Scientist: A tyrosine flanked by acidic residues marks this largely helical site on Cas8c/Csd1, a subtype I-C/Dvulg CRISPR-associated protein from Lachnospiraceae. The binder is an antibody Fv.

The target, possibly a single domain, is: MSLNEESRNRDYLYGRLLAMADRIEYRTFDRDEDGKRVTNAKRYMNAFAQHPYQTWKVLEERIQPYLQKLDIKERNSYNKTLDEIYELFDEKEFTNNDRLEGLYLLGYHSQSYELKYRPKKAEEEKE

The starting binder is: VH: EVKLQESGGGLVQPGGSLKLSCATSGFKLSSFDMYWVRQTPEKRLEWVAYINHDDTEIYYPDTVKGRFTISRDNAKNTLYLQMSRLKSEDTAMYYCARATLGEIIPYWGQGTTVTVSS VL: DIVLTQSPSSLSASLGDTITITCHASQNIKLSLSWYQQKPGNIPKLLIYKVFNHRTGVPSRFSGSGSGTGFTLTISSLQPEDIATYYCQQYYDKRITFGGGTKLEIK

Co-folded model of the target and the binder:
């Protein structure tokens, strides 16, 4: 499942944002919490699909304490990816709150796979 | 690569007018919010104009409202600041700046100097 | 408009020191606070956004903290290249405002 880092499709890009929010929170779980806690990204997944712009405003605010807990290299890597995703949107598509269709699940799973199976990429980022 | 380049600054007498331009490249100008920010000789930074991506929200601080007009020509990838009834306190380096969708403002031009003196 | 009160206005410190700069907002701005560095002769450069998040390439010796109305920028292990004026900036609304600046000198 290959991440398309060049896609400018709104639904694909929102899927990538959802995966980023899920990963950032999950990375702060203790080992004994794994499988027992549900991230905000998963809790809000249905609302996110129906109202992506409004739900992203909530999720983006809620991930900040978790970003703050991460070591600086990991945090910098996630922030770099978030910035890259933002540069692929235009503001008209970003503020379009119409429900997501088709490609958002592909964006979500592709980004999640990249984060899980390419952690070296994150560690190669500078301070 | 995002690039911003201001031009049109110069020396002008009080009461005069001047139009600044900001040439943009490396992004679609119609997709982003834009600012004009000035830096006074005392090194204070002040925004002086804001325009959102589709020109439906335009704001000015009271210090320049009614005298300054922000606009853009998306076909020419150019942002403008029309300044009228200039005062000595308008003397500054004028920057154009582009926001991101995260609402931060990392992209600034090199600036153009406006000097208002008799 | 939201007023940012930055202190101190100037600061002199030695190489290797740790310094802090404070920024107080006239209302709750949550985490919508950035820090800029402007070296002599240069344009402002975004260092930190959303209080503590580094822009790409910013050294880890720069750190930010705070929320709501009170914010700090901390610079540890001061280097000669840190000679600059530092500004806080809020983006809680589109009518952005800046702090008055803190001029840092190394000595």
């Amino acid at each position: 499942m290959s991440l398309n880092e060049e896609s400018r499709n709104r639904d694909y890009l929102y899927g990538r944002l959802l995966a980023m929010a899920d990963r950032i929170e999950y990375r702060t779980f203790d080992r004994d919490e794994d499988g027992k806690r549900v991230t905000n990204a998963k809790r809000y997944m249905n609302a996110f699909a129906q109202h992506p712009y409004q739900t992203w405003k909530v999720l983006e605010e809620r991930i900040q304490p978790y970003l703050q807990k991460l070591d600086i290299k990991e945090r910098n890597s996630y922030n770099k990816t978030l910035d890259e995703i933002y540069e692929l949107f235009d503001e008209k598509e970003f503020t379009n709150n119409d429900r997501l269709e088709g490609l958002y699940l592909l964006g979500y799973h592709s980004q999640s796979y990249e984060l899980k199976y390419r952690p070296k990429k994150a560690e190669e980022e500078k301070e | 690569e995002v690039k911003l380049q201001e031009s049109g600054g110069g020396l002008v007498q009080p009461g005069g007018s001047l139009k600044l331009s900001c040439a943009t490249s490396g992004f679609k100008l119609s997709s982003f919010d834009m600012y004009w920010v000035r830096q006074t000789p005392e090194k204070r930074l002040e925004w002086v104009a804001y325009i959102n991506h589709d020109d439906t929200e335009i704001y000015y601080p009271d210090t320049v409202k009614g005298r300054f007009t922000i606009s853009r020509d998306n076909a020419k990838n150019t942002l403008y600041l029309q300044m009228s009834r200039l005062k000595s306190e308008d003397t500054a380096m004028y920057y154009c700046a582009r926001a991101t969708l995260g609402e931060i403002i990392p992209y600034w031009g090199q600036g153009t100097t406006v000097t208002v003196s008799s | 408009d939201i007023v940012l009160t930055q202190s101190p206005s100037s600061l002199s410190a030695s190489l290797g020191d740790t310094i802090t700069i404070t920024c107080h907002a006239s209302q709750n701005i949550k985490l919508s606070l950035s820090w800029y560095q402007q070296k002599p002769g240069n344009i402002p450069k975004l260092l930190i956004y959303k209080v503590f998040n580094h822009r790409t390439g910013v050294p880890s010796r720069f750190s930010g903290s705070g929320s709501g109305t009170g914010f700090t920028l901390t610079i540890s292990s001061l280097q000669p290249e840190d000679i600059a004026t530092y500004y806080c900036q809020q983006y809680y609304d589109k009518r952005i405002t800046f702090g008055g600046g803190t001029k840092l000198e190394i000595k």

Colleague: That tyrosine is Tyr86. Binder residues take H: or L: for the heavy or light chain, target residues take no prefix, and numbering runs sequentially along each chain. Every structure and binding effect here is computed, not measured. Each step is compared with the baseline, the best design so far.

Scientist: What does L:N53D do? L:Asn53, in CDR-L2, hydrogen-bonds to Gln64 and Asn79 and rests against the latter.

Colleague: It is predicted to destabilize the complex greatly, and no reliable binding pose emerges. Aspartate cannot donate hydrogen bonds as the amide can, and it brings negative charge to an acidic target. Either could be responsible.

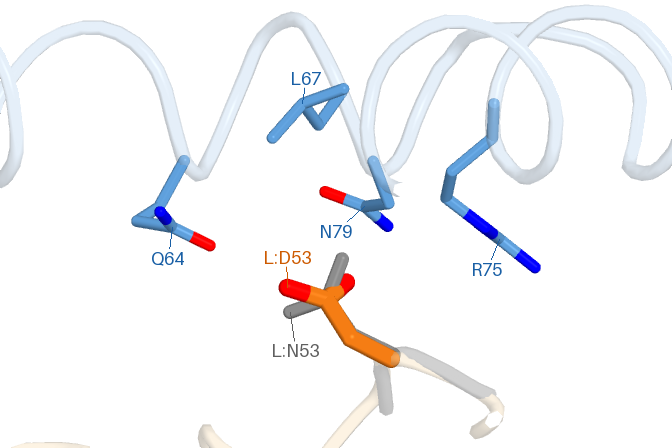
L:N53D overlaid on the earlier pose near Gln64, Leu67, Arg75 and Asn79, with the old side chain gray, the new one orange and target residues blue. These views use one predicted model apiece and draw its polar contacts as dashes; only those that persist from model to model count as bonds in the text.

Scientist: In CDR-H3, H:Arg98 forms a salt bridge with Glu87. What about H:R98Y?

Colleague: That is far inferior by the score, with the antibody's placement uncertain. Tyrosine can hydrogen-bond, but presumably cannot make up for the lost charge pairing.

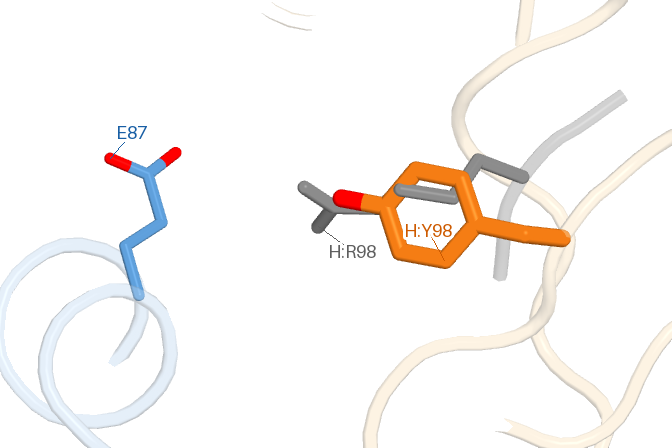
H:R98Y beside Glu87.

Scientist: And H:R98M, at the same salt bridge?

Colleague: Again a large predicted destabilization, and no dependable pose. Methionine is long and flexible like arginine, so the two replacements together suggest that Glu87 needs a positive partner.

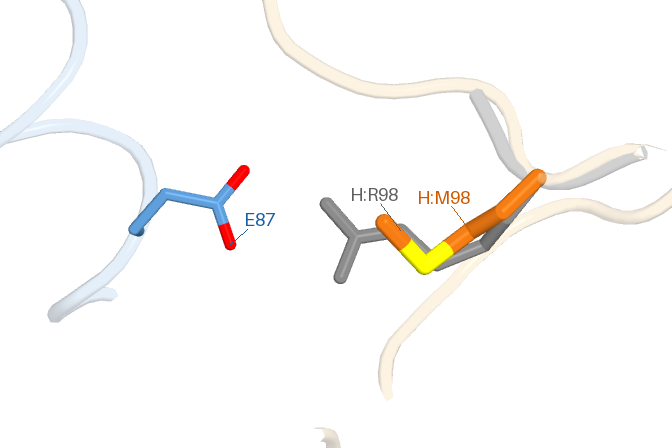
H:R98M superimposed on the earlier pose, with Glu87.

Scientist: Next, H:S31N comes with L:Y49N. H:Ser31 in CDR-H1 lies against Asp90 and makes a backbone-to-backbone hydrogen bond with Glu91, while the framework residue L:Tyr49 grazes Asn79 and Asp83.

Colleague: The pair is far inferior by the score and cannot be placed with confidence. Asparagine might crowd the close backbone approach, or losing the tyrosine ring might unsettle neighboring loops. This step cannot separate the two.

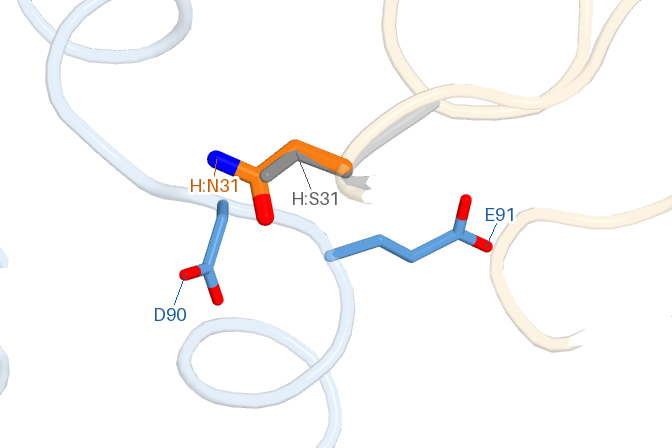
H:S31N overlaid on the earlier pose, with Asp90 and Glu91.

Scientist: H:Leu101 in CDR-H3 nestles among Tyr86, Phe89, Glu91 and Phe94. How does H:L101D fare?

Colleague: It is predicted to destabilize the complex severely, leaving no trustworthy pose. Burying a carboxylate among aromatic rings, next to a glutamate, is probably costly.

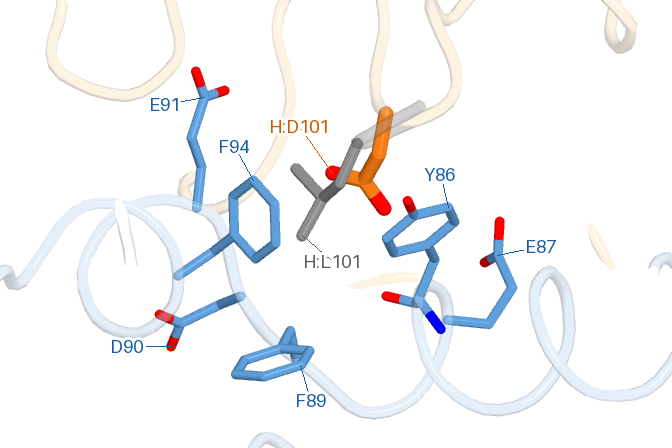
H:L101D laid onto the earlier pose amid Tyr86, Glu87, Phe89, Asp90, Glu91 and Phe94.

Scientist: Its neighbor H:Gly102 only brushes Tyr86. What happens with H:G102L?

Colleague: This mutation is predicted to stabilize the complex and enters the baseline. The leucine packs against Glu60 and Tyr86, apparently filling space that glycine leaves empty. The gain comes even though L:Arg55 loses its salt bridge with Asp83.

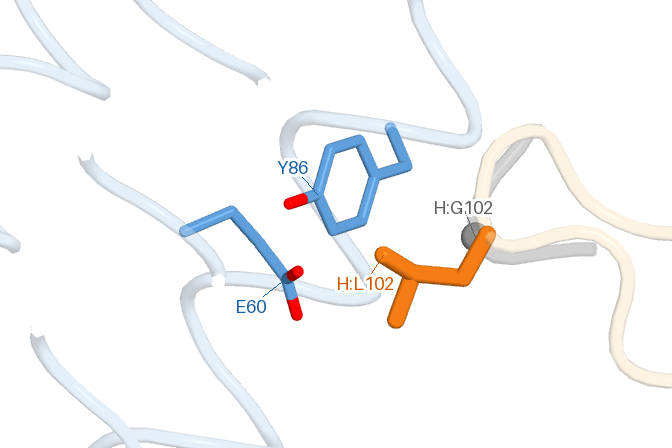
H:G102L with Glu60 and Tyr86.

Scientist: H:Asp33 in CDR-H1 has a backbone hydrogen bond with Glu91, and their negative charges sit close together. What of H:D33N?

Colleague: It is superior by the score, so it is carried forward too. Asparagine hydrogen-bonds to Glu91 and lies against it. The likely benefit is that an amide of nearly the same shape removes the repulsion and offers a donor.

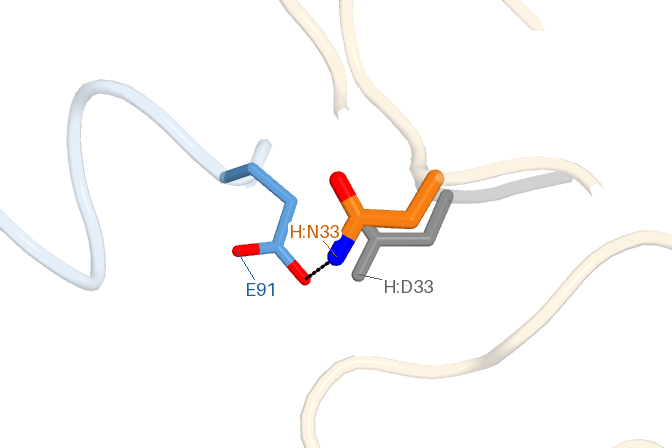
H:D33N next to Glu91.

Scientist: Now take H:S31D with L:H54R. The serine still meets Asp90 and the Glu91 backbone, and L:His54 in CDR-L2 leans on Ile72.

Colleague: Together they are predicted to destabilize the complex greatly, and the pose becomes uncertain. Aspartate could be repelled by Asp90 and Glu91, and arginine may suit the nonpolar Ile72 poorly, but neither mutation is seen alone.

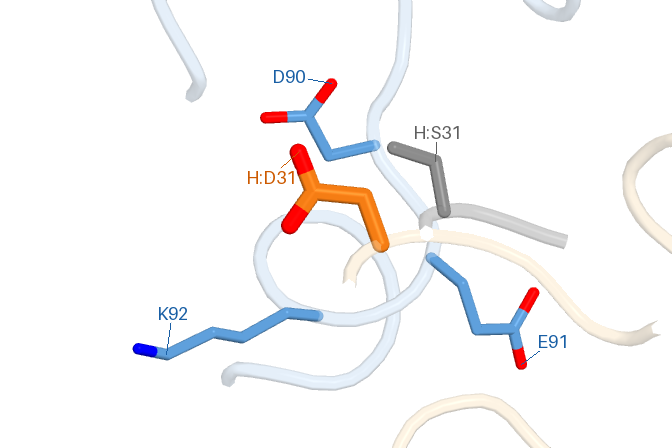
H:S31D with Asp90, Glu91 and Lys92.

Scientist: What about L:L31E plus L:Y49L? L:Leu31 in CDR-L1 rests on Gln64, and L:Tyr49 lightly touches Asn79 and Asp83.

Colleague: The variant is far inferior by the score, with no convincing pose. Glutamate would add negative charge near Glu61, and leucine removes the framework ring. Either or both may be at fault.

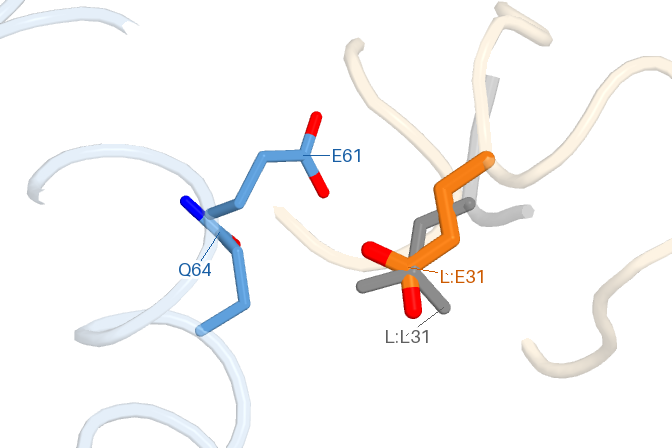
L:L31E near Glu61 and Gln64.

Scientist: In CDR-H2, H:His53 packs against Glu91 and Lys92. Does H:H53F matter?

Colleague: The score is about level, so histidine stays. Phenylalanine meets the same residues, which suggests that a flat ring suffices without histidine's nitrogens.

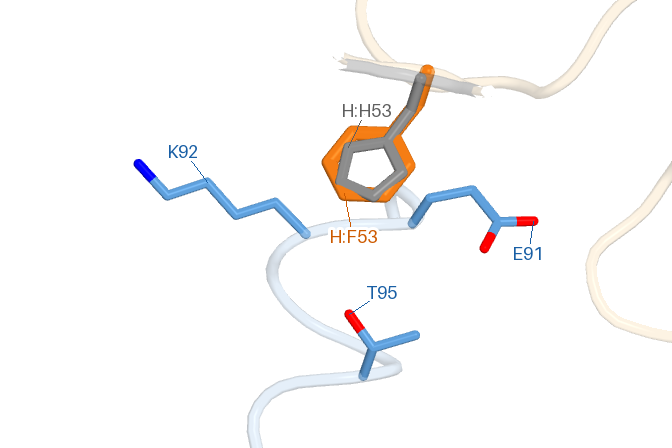
H:H53F with Glu91, Lys92 and Thr95.

Scientist: And L:H54L on its own, where the histidine contacts Ile72?

Colleague: Predicted stability is essentially unchanged, and the baseline stands. Leucine also rests on Ile72, so this contact seems to accept either side chain.

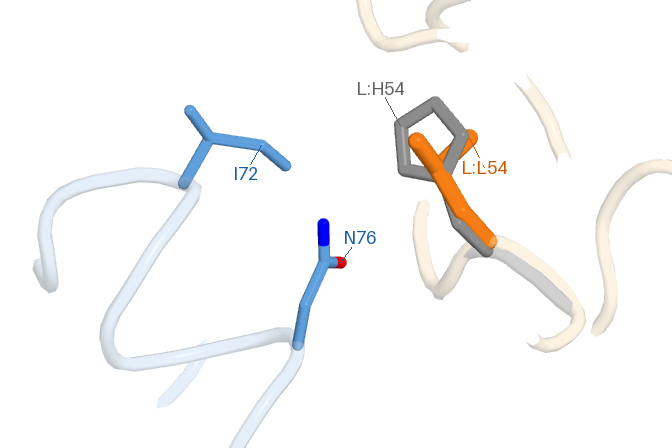
L:H54L with Ile72 and Asn76.

Scientist: Back to H:Leu101, among Tyr86, Phe89, Glu91 and Phe94. What does H:L101F give?

Colleague: A design far inferior by the score. Phenylalanine keeps those contacts and reaches Asp90 too, so the contacts alone don't explain the drop. The larger, rigid ring may fit poorly, in which case being hydrophobic is not enough here.

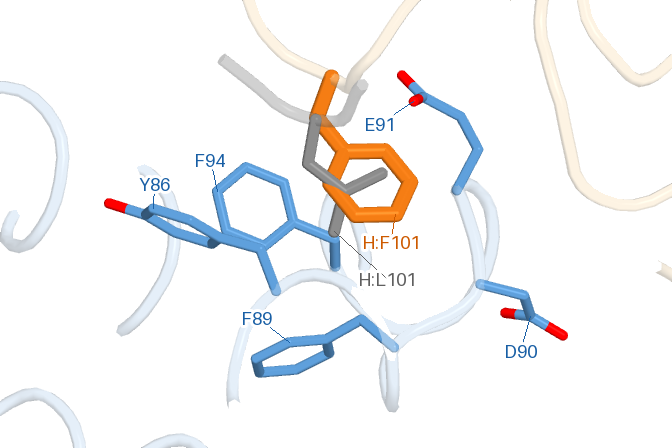
H:L101F amid Tyr86, Phe89, Asp90, Glu91 and Phe94.

Scientist: Then H:T100R arrives with L:S32D. H:Thr100 in CDR-H3 skims Glu87 and Glu91, while L:Ser32 in CDR-L1 has no persistent target contact.

Colleague: The pair is predicted to stabilize the complex, and both join the baseline. The arginine forms a salt bridge with Asp83 and packs on Tyr86, while the aspartate stays clear of the target. H:Leu102 now also reaches Phe94, although H:Glu103 comes near the like-charged Glu91. The arginine's contacts offer a plausible explanation, but its share of the gain is not isolated.

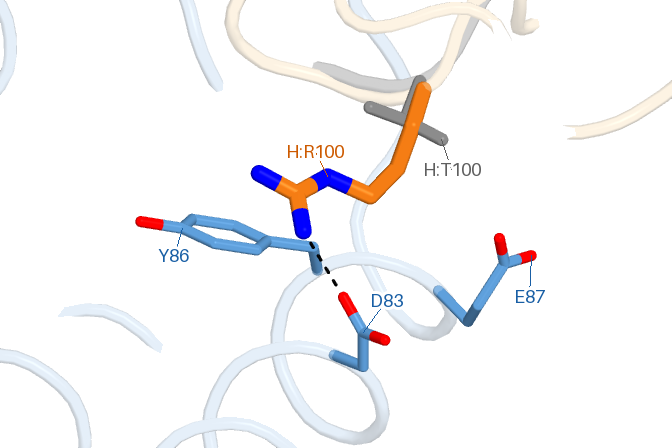
H:T100R with Asp83, Tyr86 and Glu87.

Scientist: How about H:L101I with L:Y49M? The leucine sits in its aromatic pocket, and the tyrosine now only grazes Asn79.

Colleague: The predicted destabilization is large. Isoleucine keeps Tyr86, Glu91 and Phe94 but misses Phe89, and methionine just brushes Asp83. H:Ser31 gains a hydrogen bond to Asp90, yet H:Asn33 loses its bond to Glu91, and H:Leu102 loses its packing on Glu60 and Tyr86. Isoleucine's earlier branching may shift the loop, though the framework mutation could also be the cause.

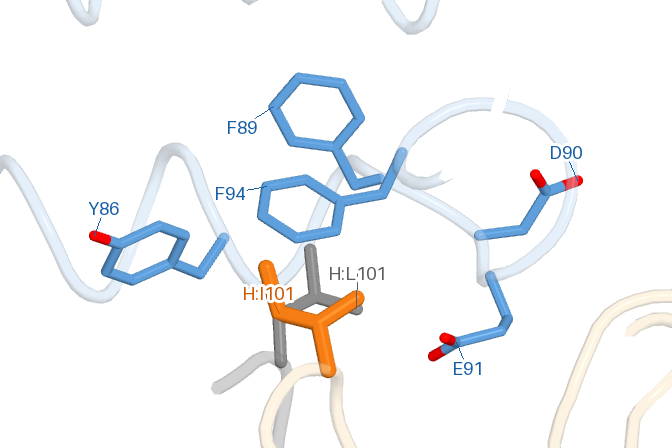
H:L101I amid Tyr86, Phe89, Asp90, Glu91 and Phe94.

Scientist: H:Tyr107 in CDR-H3 hydrogen-bonds to Glu87. What follows from H:Y107F?

Colleague: It is neither superior nor inferior by the score to any real degree, and tyrosine remains. Phenylalanine makes only glancing contact with Glu87, so the hydroxyl's bond appears dispensable.

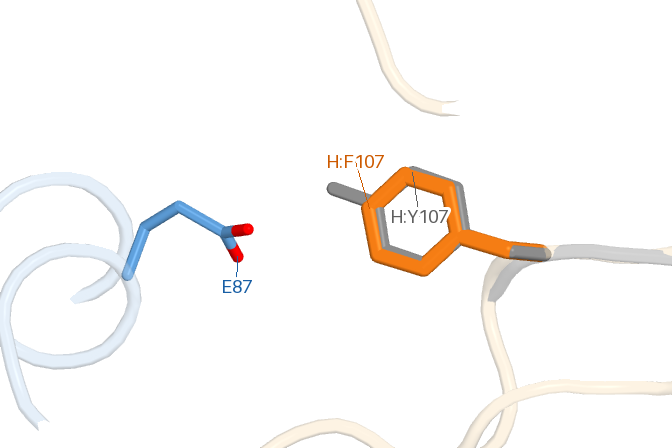
H:Y107F beside Glu87.

Scientist: And H:Y107E, replacing that same partner of Glu87?

Colleague: That one is predicted to destabilize the complex. Glutamate makes no lasting target contact, and both H:Arg100 and H:Leu102 lose their packing on Tyr86. Since phenylalanine is tolerated, the likelier causes are a missing ring that supports the loop, or repulsion from Glu87.

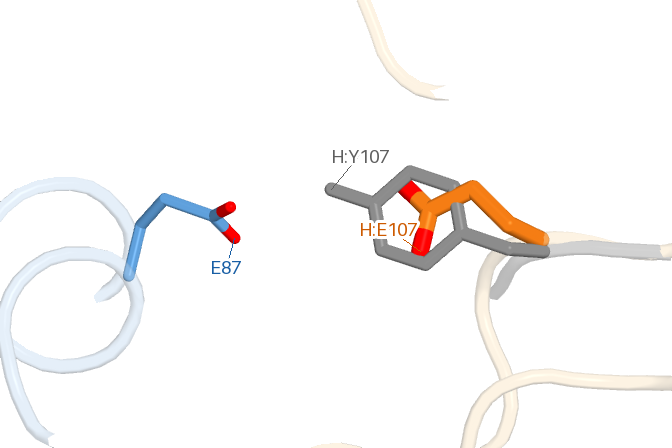
H:Y107E beside Glu87.

Scientist: What does L:Y49W do alone, given the tyrosine's faint contact with Asn79?

Colleague: It is far inferior by the score. Tryptophan packs against Asp83 and Tyr86, and L:Arg55 regains its salt bridge with Asp83. However, H:Leu102 loses Glu60 and Phe94, and L:Phe52 loses Gln64, so the bulkier ring seems to displace more useful contacts. Every variant replacing L:Tyr49 fares much worse, hinting at a structural role, though only this one isolates the position.

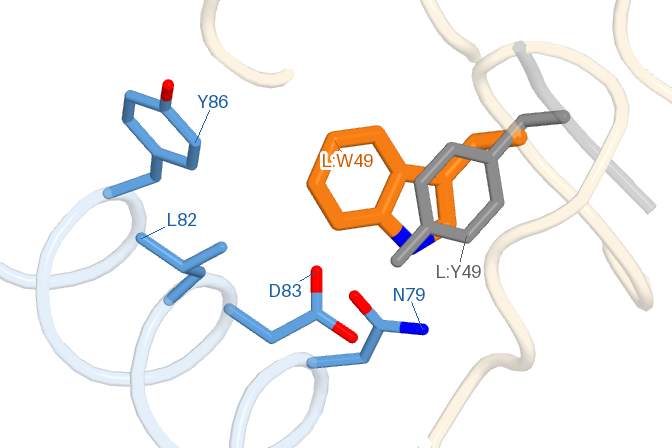
L:Y49W with Asn79, Leu82, Asp83 and Tyr86.

Scientist: Which design comes out best overall?

Colleague: The one carrying H:G102L, H:D33N, H:T100R and L:S32D. It is far superior to the start by the score, and its interface is predicted with confidence.

Its sequence is: VH: EVKLQESGGGLVQPGGSLKLSCATSGFKLSSFNMYWVRQTPEKRLEWVAYINHDDTEIYYPDTVKGRFTISRDNAKNTLYLQMSRLKSEDTAMYYCARARLLEIIPYWGQGTTVTVSS VL: DIVLTQSPSSLSASLGDTITITCHASQNIKLDLSWYQQKPGNIPKLLIYKVFNHRTGVPSRFSGSGSGTGFTLTISSLQPEDIATYYCQQYYDKRITFGGGTKLEIK

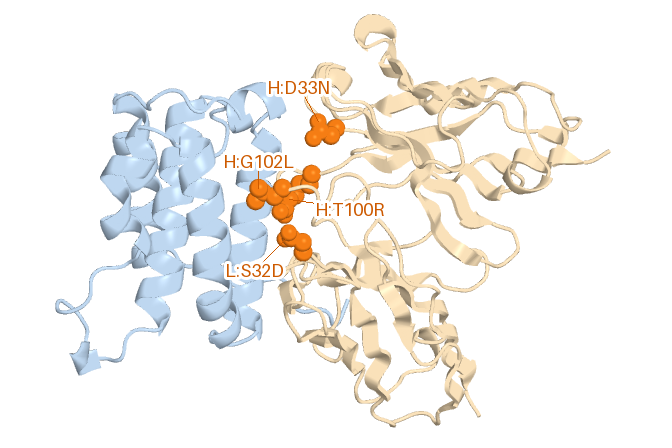
The whole final complex, with the target pale blue, the binder pale orange and side chains that differ from the start as orange spheres.

Scientist: So what does this target want from a binder?

Colleague: The predictions favor leucines at H:101 and H:102, covering the aromatic patch of Tyr86, Phe89 and Phe94. Around it they favor positive or neutral partners for the acids: H:Arg98 for Glu87, the amide of H:Asn33 for Glu91, and probably H:Arg100 for Asp83.

On the light chain, they favor L:Asn53 bonding to Gln64 and Asn79, and tyrosine at L:49. The modelled interface also retains L:Lys30 with Glu61, L:Lys50 with Glu60, and L:Phe52 against Gln64, Leu67, Gln68 and Arg75, though no step varies them. There is some freedom elsewhere, with phenylalanine tolerated at H:53 or H:107 and leucine at L:54.

They disfavor new carboxylates facing this acidic surface, removing the charge at H:98, and extra bulk at H:101 or L:49, even when it adds contacts.